A phenylalanine flanked by methionine and leucine side chains marked the site on this target, a YlbF family regulator from Clostridia. Charged and polar residues on the surrounding helices bordered that hydrophobic patch.

The target sequence was: MDILNKAQELADALEKSDELRNLREAEKTMQSDKQAMKLMNDFRVKQLEVYNMQVAGEEPSDQLTEELDQLREKLQENLFIMDYLSAQEKVGKILEQINNIISQVLHGDSCNGNSCASCSGCN

The starting design, a 63-residue minibinder with three helices, was: SRRASIRRRIEQALRAVEGEGGEEAEQARMAYRRFLRELDEAEEEDIEDVYFDFRIAFYLPNN

All structures and outcomes here came from computation, so a gain or loss refers to a predicted interface and never to a measured affinity.

In the starting model, the binder's third helix laid Phe52, Ile56 and Tyr59 across the patch, with Ile56 against that phenylalanine, target Phe43. Its first helix presented Arg2, Arg8 and Arg9 to an acidic edge formed by target Glu89 and Glu96. A script made each mutant from the running best, initially this design.

The combination of p.Ser5Glu, p.Glu26Ala and p.Asp49Leu was predicted to be tolerated, with no real change, and was not kept. Binder Ser5 had hydrogen-bonded to target Glu96. The glutamate paired with target Lys93 but also sat near Glu89 and Glu96, so attraction and repulsion may have cancelled. Binder Leu49 settled against target Arg72, while position 26 made no lasting contact either way.

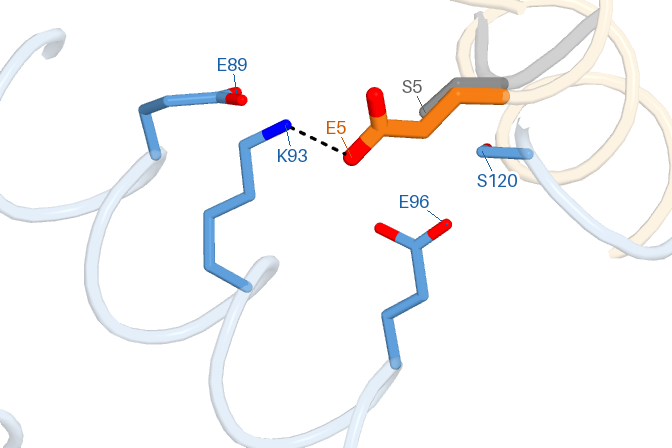
The p.Ser5Glu site, with the old side chain in gray, the new one in orange, and target Glu89, Lys93, Glu96 and Ser120 in blue. Here and below, any dashes link polar atoms that lie close in one sampled model; the description keeps to bonds found in a majority of the models.

With p.Leu60Val, computed binding stayed level, and the running best stood. Leucine and valine alike only grazed target Glu27 from the third helix, so shortening the side chain apparently gave up little.

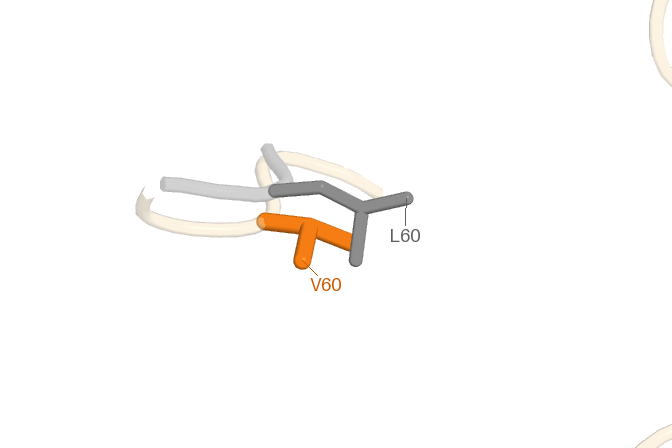
The p.Leu60Val site, with no target residue near enough to be drawn.

The mutant carrying p.Phe35Met, p.Tyr59Trp and p.Asn62Ala was predicted to be damaging. Binder Tyr59 had hydrogen-bonded to target Glu27 and Gln31 while lying against Met30, Met40 and Tyr84. Tryptophan extended the packing to target Met37 but lost the bond to Gln31. Binder positions 35 and 62 had only marginal contacts, making the tyrosine the likeliest source of the loss, though it was not changed alone.

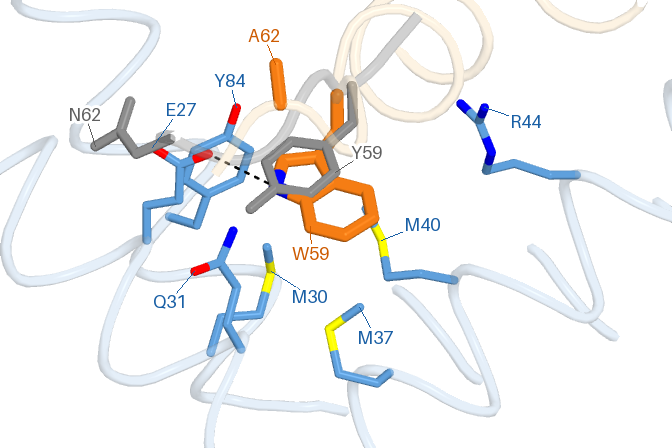
Mutations p.Tyr59Trp and p.Asn62Ala, with target residues including Glu27, Met30, Gln31, Met40 and Tyr84.

In the second helix, p.Met30Gln was predicted to be tolerated and was not adopted. Old and new side chains both just brushed target Tyr51, leaving little contact for the added polarity to disturb.

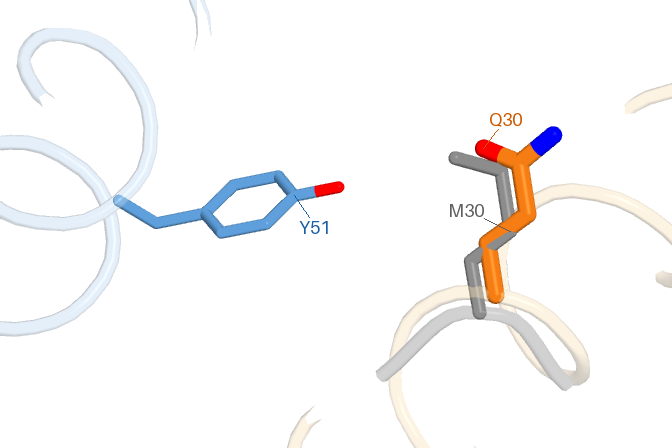
The p.Met30Gln site beside target Tyr51.

In the first helix, p.Ala4Lys left computed binding about where it was, and the running best remained. Neither residue touched the target consistently, so the new charge had no steady partner.

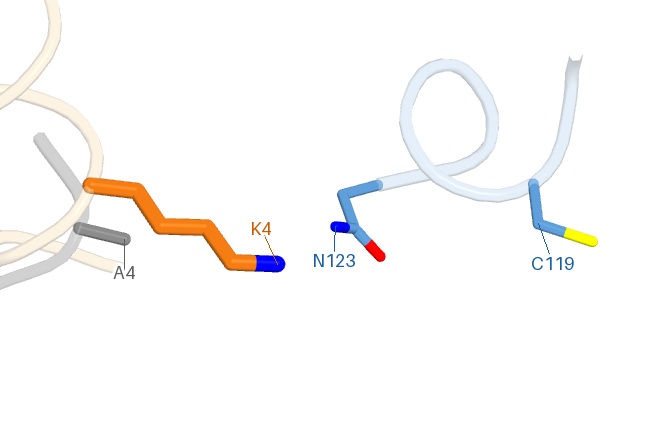
The p.Ala4Lys site, shown with target Cys119 and Asn123.

The mutation p.Ala57Gly brought a predicted loss. Both residues lay at the fringe of target Arg44 and Gln47, and some contacts even appeared elsewhere, so the contacts did not explain the result. Glycine favors helices much less than alanine does, and may have loosened the binder's third helix.

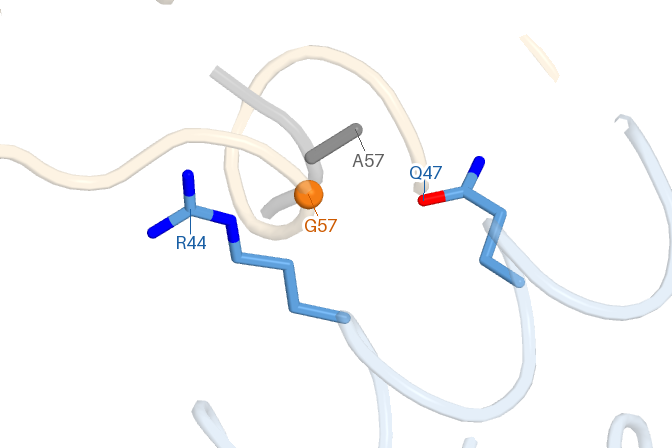
The p.Ala57Gly site near target Arg44 and Gln47.

When p.Ser1Thr, p.Ala57Tyr and p.Tyr59Met came together, computed binding went down sharply. Binder Met59 still lay on the hydrophobic patch but lacked the tyrosine's hydrogen bonds to target Glu27 and Gln31. Binder Tyr57 pressed against target Arg44, the binder shifted, and its Ile56 parted from target Leu85. Binder Thr1 hardly made contact. Added bulk at 57, lost polar anchoring at 59, or both could have been responsible.

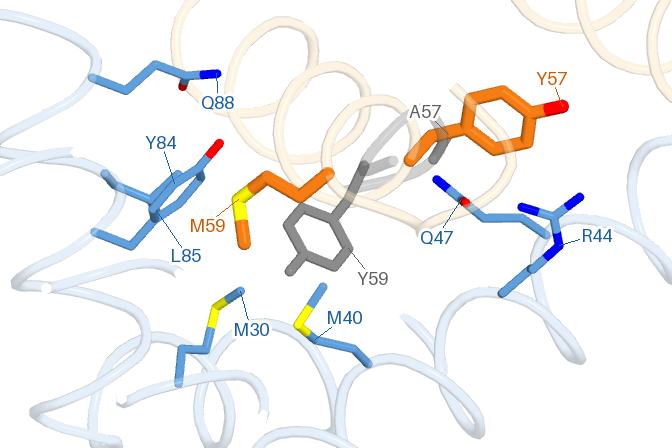
Mutations p.Tyr59Met and p.Ala57Tyr, with target residues including Met30, Met40, Arg44, Tyr84 and Leu85.

Combining p.Tyr51Asn, p.Asp53Thr and p.Ile56Val gave a large predicted loss. Threonine kept binder Asp53's contact with target Phe43 but could not replace its salt bridge to Arg72. Valine, a carbon shorter than isoleucine, no longer reached target Leu85, and asparagine gave up binder Tyr51's faint contact with target Glu89. The third helix probably lost both charge pairing and fit, in shares that could not be separated.

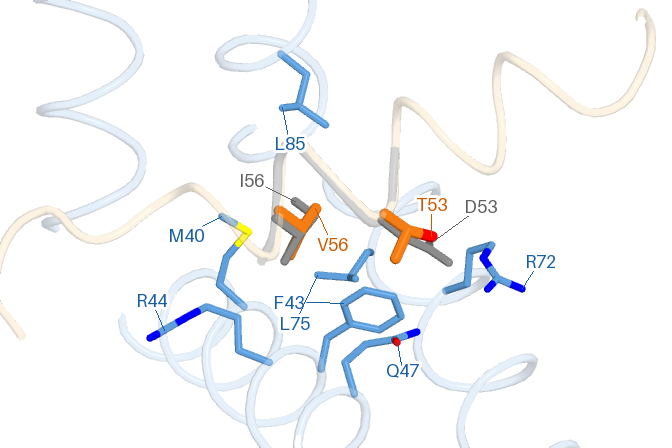
Mutations p.Ile56Val and p.Asp53Thr, with target residues including Met40, Phe43, Arg72, Leu75 and Leu85.

On its own, p.Arg9Asn was predicted to be damaging. Binder Arg9 had lain over target Gly92 and formed salt bridges with Glu89 and Glu96. Asparagine made no stable contact, presumably because it had neither the reach nor the charge for this acidic edge.

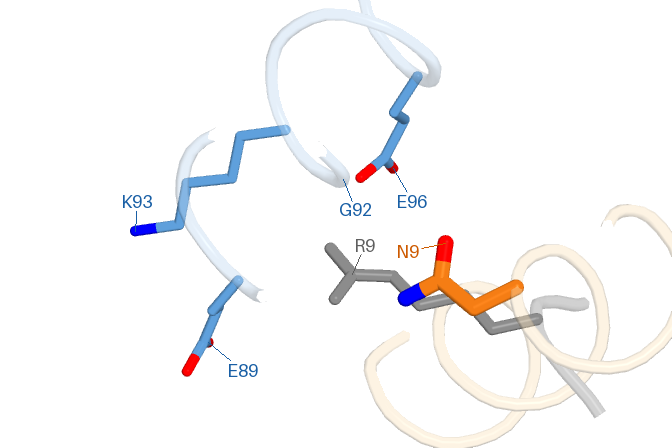
The p.Arg9Asn site, with target Glu89, Gly92, Lys93 and Glu96.

After p.Asp53Gly, computed binding went down. The salt bridge to target Arg72 disappeared, and only glancing contact with Phe43 and Gln47 remained. Glycine may also have softened the helix, but the missing carboxylate was an explanation that suited the earlier threonine too.

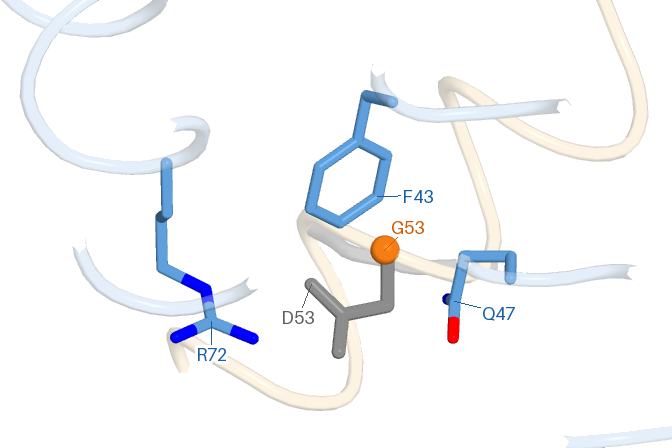
The p.Asp53Gly site, with target Phe43, Gln47 and Arg72.

The single mutation p.Arg55Phe was predicted to be severely damaging. Binder Arg55, in the third helix, had rested on target Leu85 and hydrogen-bonded to its backbone. Phenylalanine spread across target Tyr84, Leu85 and Gln88 but offered no donor or charge. Broader packing seemed a poor substitute for a basic group so near target Glu89.

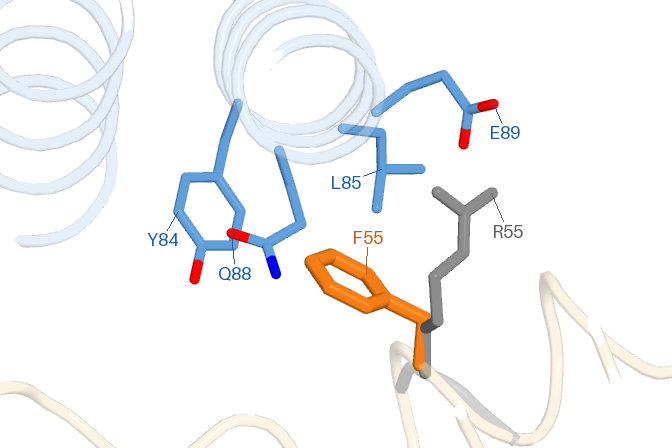
The p.Arg55Phe site, with target Tyr84, Leu85, Gln88 and Glu89.

A mutant with p.Phe35Tyr, p.Arg55Glu and p.Leu60Ile showed a predicted loss. Binder Glu55 still touched target Leu85 but put a negative charge beside Glu89, a plausible repulsion. Binder Ser5 and Arg8 also let go of target Glu96, and binder Tyr59 lost its bond to target Glu27. A new hydrogen bond from binder Tyr35 to target Gln47 did not compensate, and binder Ile60 stayed peripheral.

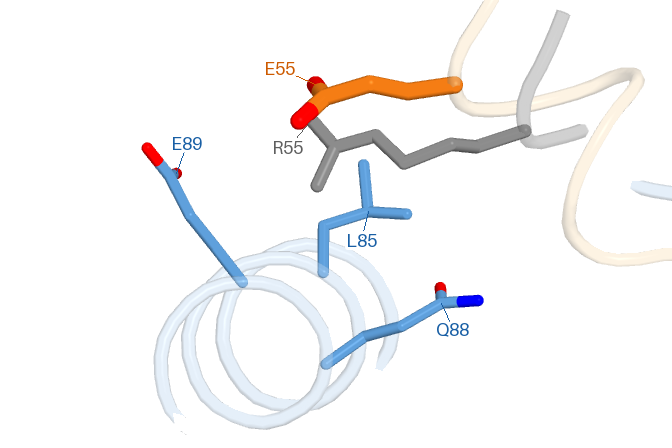
The p.Arg55Glu site, with target Leu85, Gln88 and Glu89.

Together, p.Arg34Met, p.Arg55Trp and p.Ile56Ser sent computed binding down. Binder Met34 lay against target Tyr51 and Gln54, and binder Trp55 covered target Ile81, Tyr84 and Leu85 and hydrogen-bonded to Gln88. Binder Ser56 bonded to target Gln47 but abandoned Met40, Leu75 and Leu85. The binder moved, and its Arg9 salt bridges broke. These costs probably outweighed the new contacts, though no single mutation could be blamed.

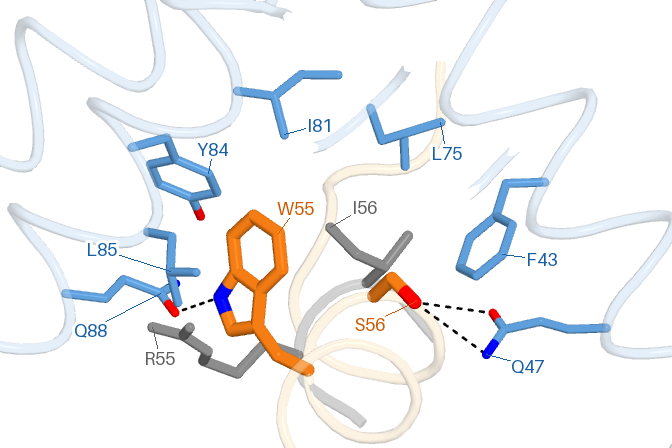
Mutations p.Ile56Ser and p.Arg55Trp, with target residues including Phe43, Gln47, Tyr84, Leu85 and Gln88.

The mutation p.Arg9Ala produced a predicted loss. Like asparagine, alanine did not engage the acidic edge. This time binder Arg2, Ser5 and Arg55 also lost their polar links to target Glu89, Glu96 and the Leu85 backbone, respectively, suggesting that Arg9 had helped to seat neighboring parts of the interface.

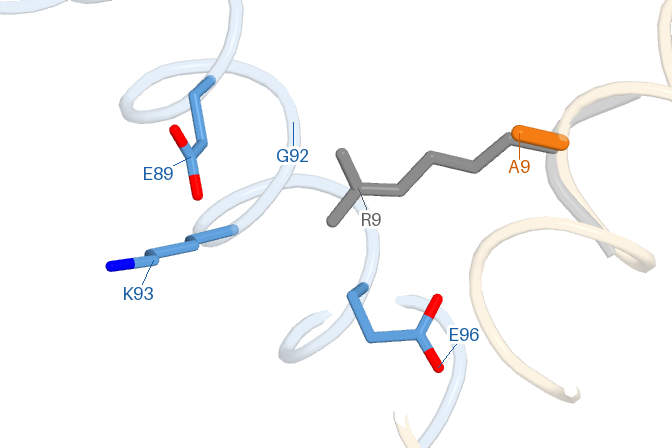
The p.Arg9Ala site, with target Glu89, Gly92, Lys93 and Glu96.

Back in the second helix, p.Arg34Ser was predicted to be tolerated, without displacing the running best. Arginine had leaned on target Tyr51, which serine scarcely reached, and the backbone of binder Asp53 lost its bond to target Gln47. Neither interaction appeared essential.

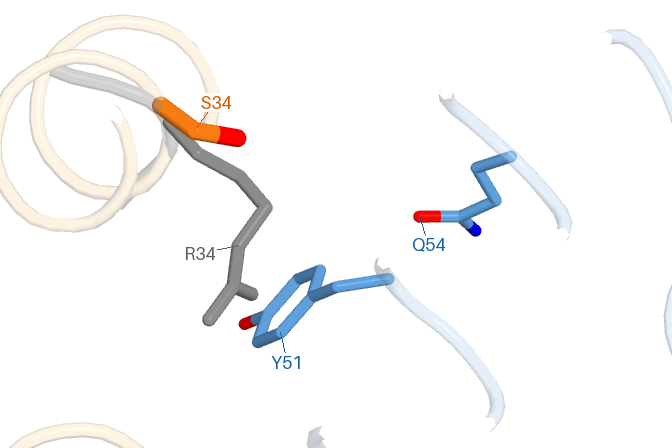
The p.Arg34Ser site, with target Tyr51 and Gln54.

With p.Asp49Leu, p.Leu60Val and p.Pro61Tyr, computed binding went up sharply, and this mutant became the running best. All three third-helix positions had been marginal to the interface. Now binder Leu49 lay against target Arg72, and binder Val60 against target Met40 and Arg44, plausibly using the nonpolar stems of those arginines. Binder Tyr51 gained a hydrogen bond to target Glu89, while binder Tyr59 reached target Met37 and lost its bond to Glu27.

Binder Tyr61 itself only skimmed target Arg44. Since the other two mutations had each appeared in a neutral mutant, replacing the proline may have let the helix end settle differently. That mutation was never isolated, however, so the credit belonged to the combination.

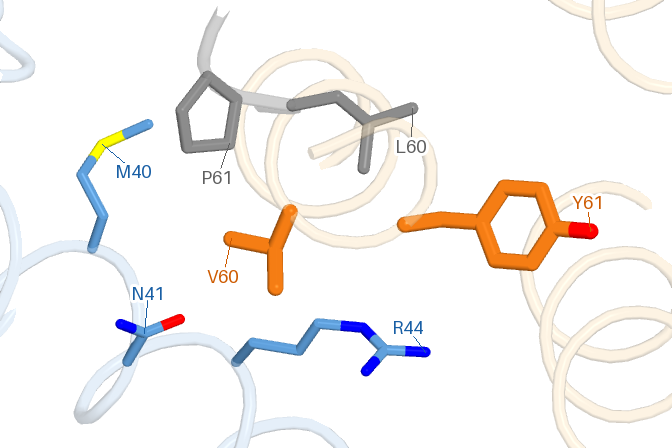
Mutations p.Leu60Val and p.Pro61Tyr, with the old binder overlaid on the new pose beside target Met40, Asn41 and Arg44.

On that background, p.Gln27Val was predicted to be advantageous and was carried forward. Glutamine had only grazed target Arg44, whereas valine nestled against Leu48 and Tyr51, a surface suited to a small hydrophobic side chain. Nearby, binder Met30 met target Gln54 and Val55, and binder Arg34 left target Tyr51 and hydrogen-bonded to Gln47. Closer engagement of the second helix apparently outweighed the loss of binder Asp53's packing on target Phe43 and binder Arg55's bond to the target backbone.

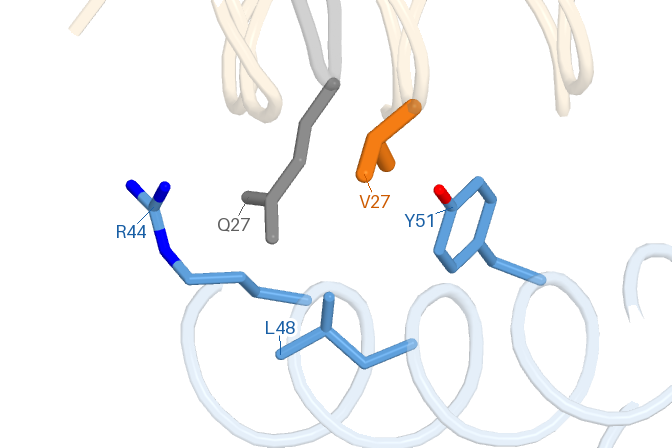
The p.Gln27Val site, with target Arg44, Leu48 and Tyr51.

The best design overall thus carried p.Gln27Val, p.Asp49Leu, p.Leu60Val and p.Pro61Tyr, and showed a large predicted gain over the start, with a confidently modelled interface.

Its sequence was: SRRASIRRRIEQALRAVEGEGGEEAEVARMAYRRFLRELDEAEEEDIELVYFDFRIAFYVYNN

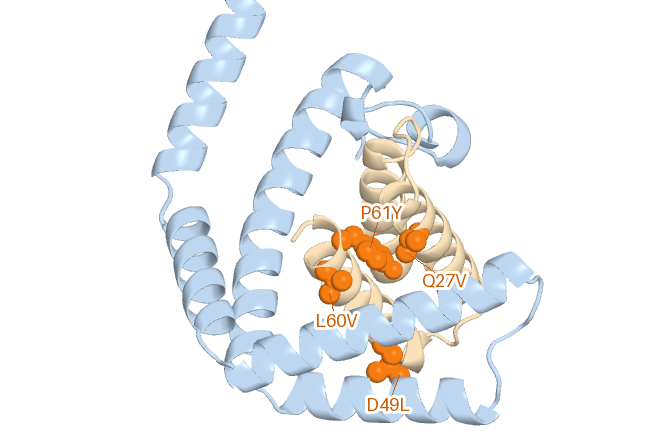
The final complex, with the target in pale blue, the binder in pale orange, and side chains that differ from the start as orange spheres.

The predictions favored a third helix that filled the patch around target Met40, Phe43, Leu75 and Leu85. That meant binder Phe52, which was never varied, a full-sized aliphatic residue at 56, and at 59 a tyrosine that could both pack and bond to target Gln31, although the evidence for 56 and 59 came only from combined mutations. Around this core they favored complementary charges: binder Asp53 opposite target Arg72, binder Arg9 spanning target Glu89 and Glu96, and binder Arg55, which paired with target Glu89 in the final model.

The predicted gains came with hydrophobic contact at the margins, from binder Val27 and from Leu49 and Val60 introduced together with Tyr61. Binder positions 4, 30 and 34 accepted the substitutions tried in the starting design. The changes to avoid, on these predictions, were glycine at 53 or 57, a short neutral residue at 9, and phenylalanine at 55, along with, less certainly, tryptophan or glutamate at 55, bulk at 57, a smaller residue at 56 and replacement of Tyr59.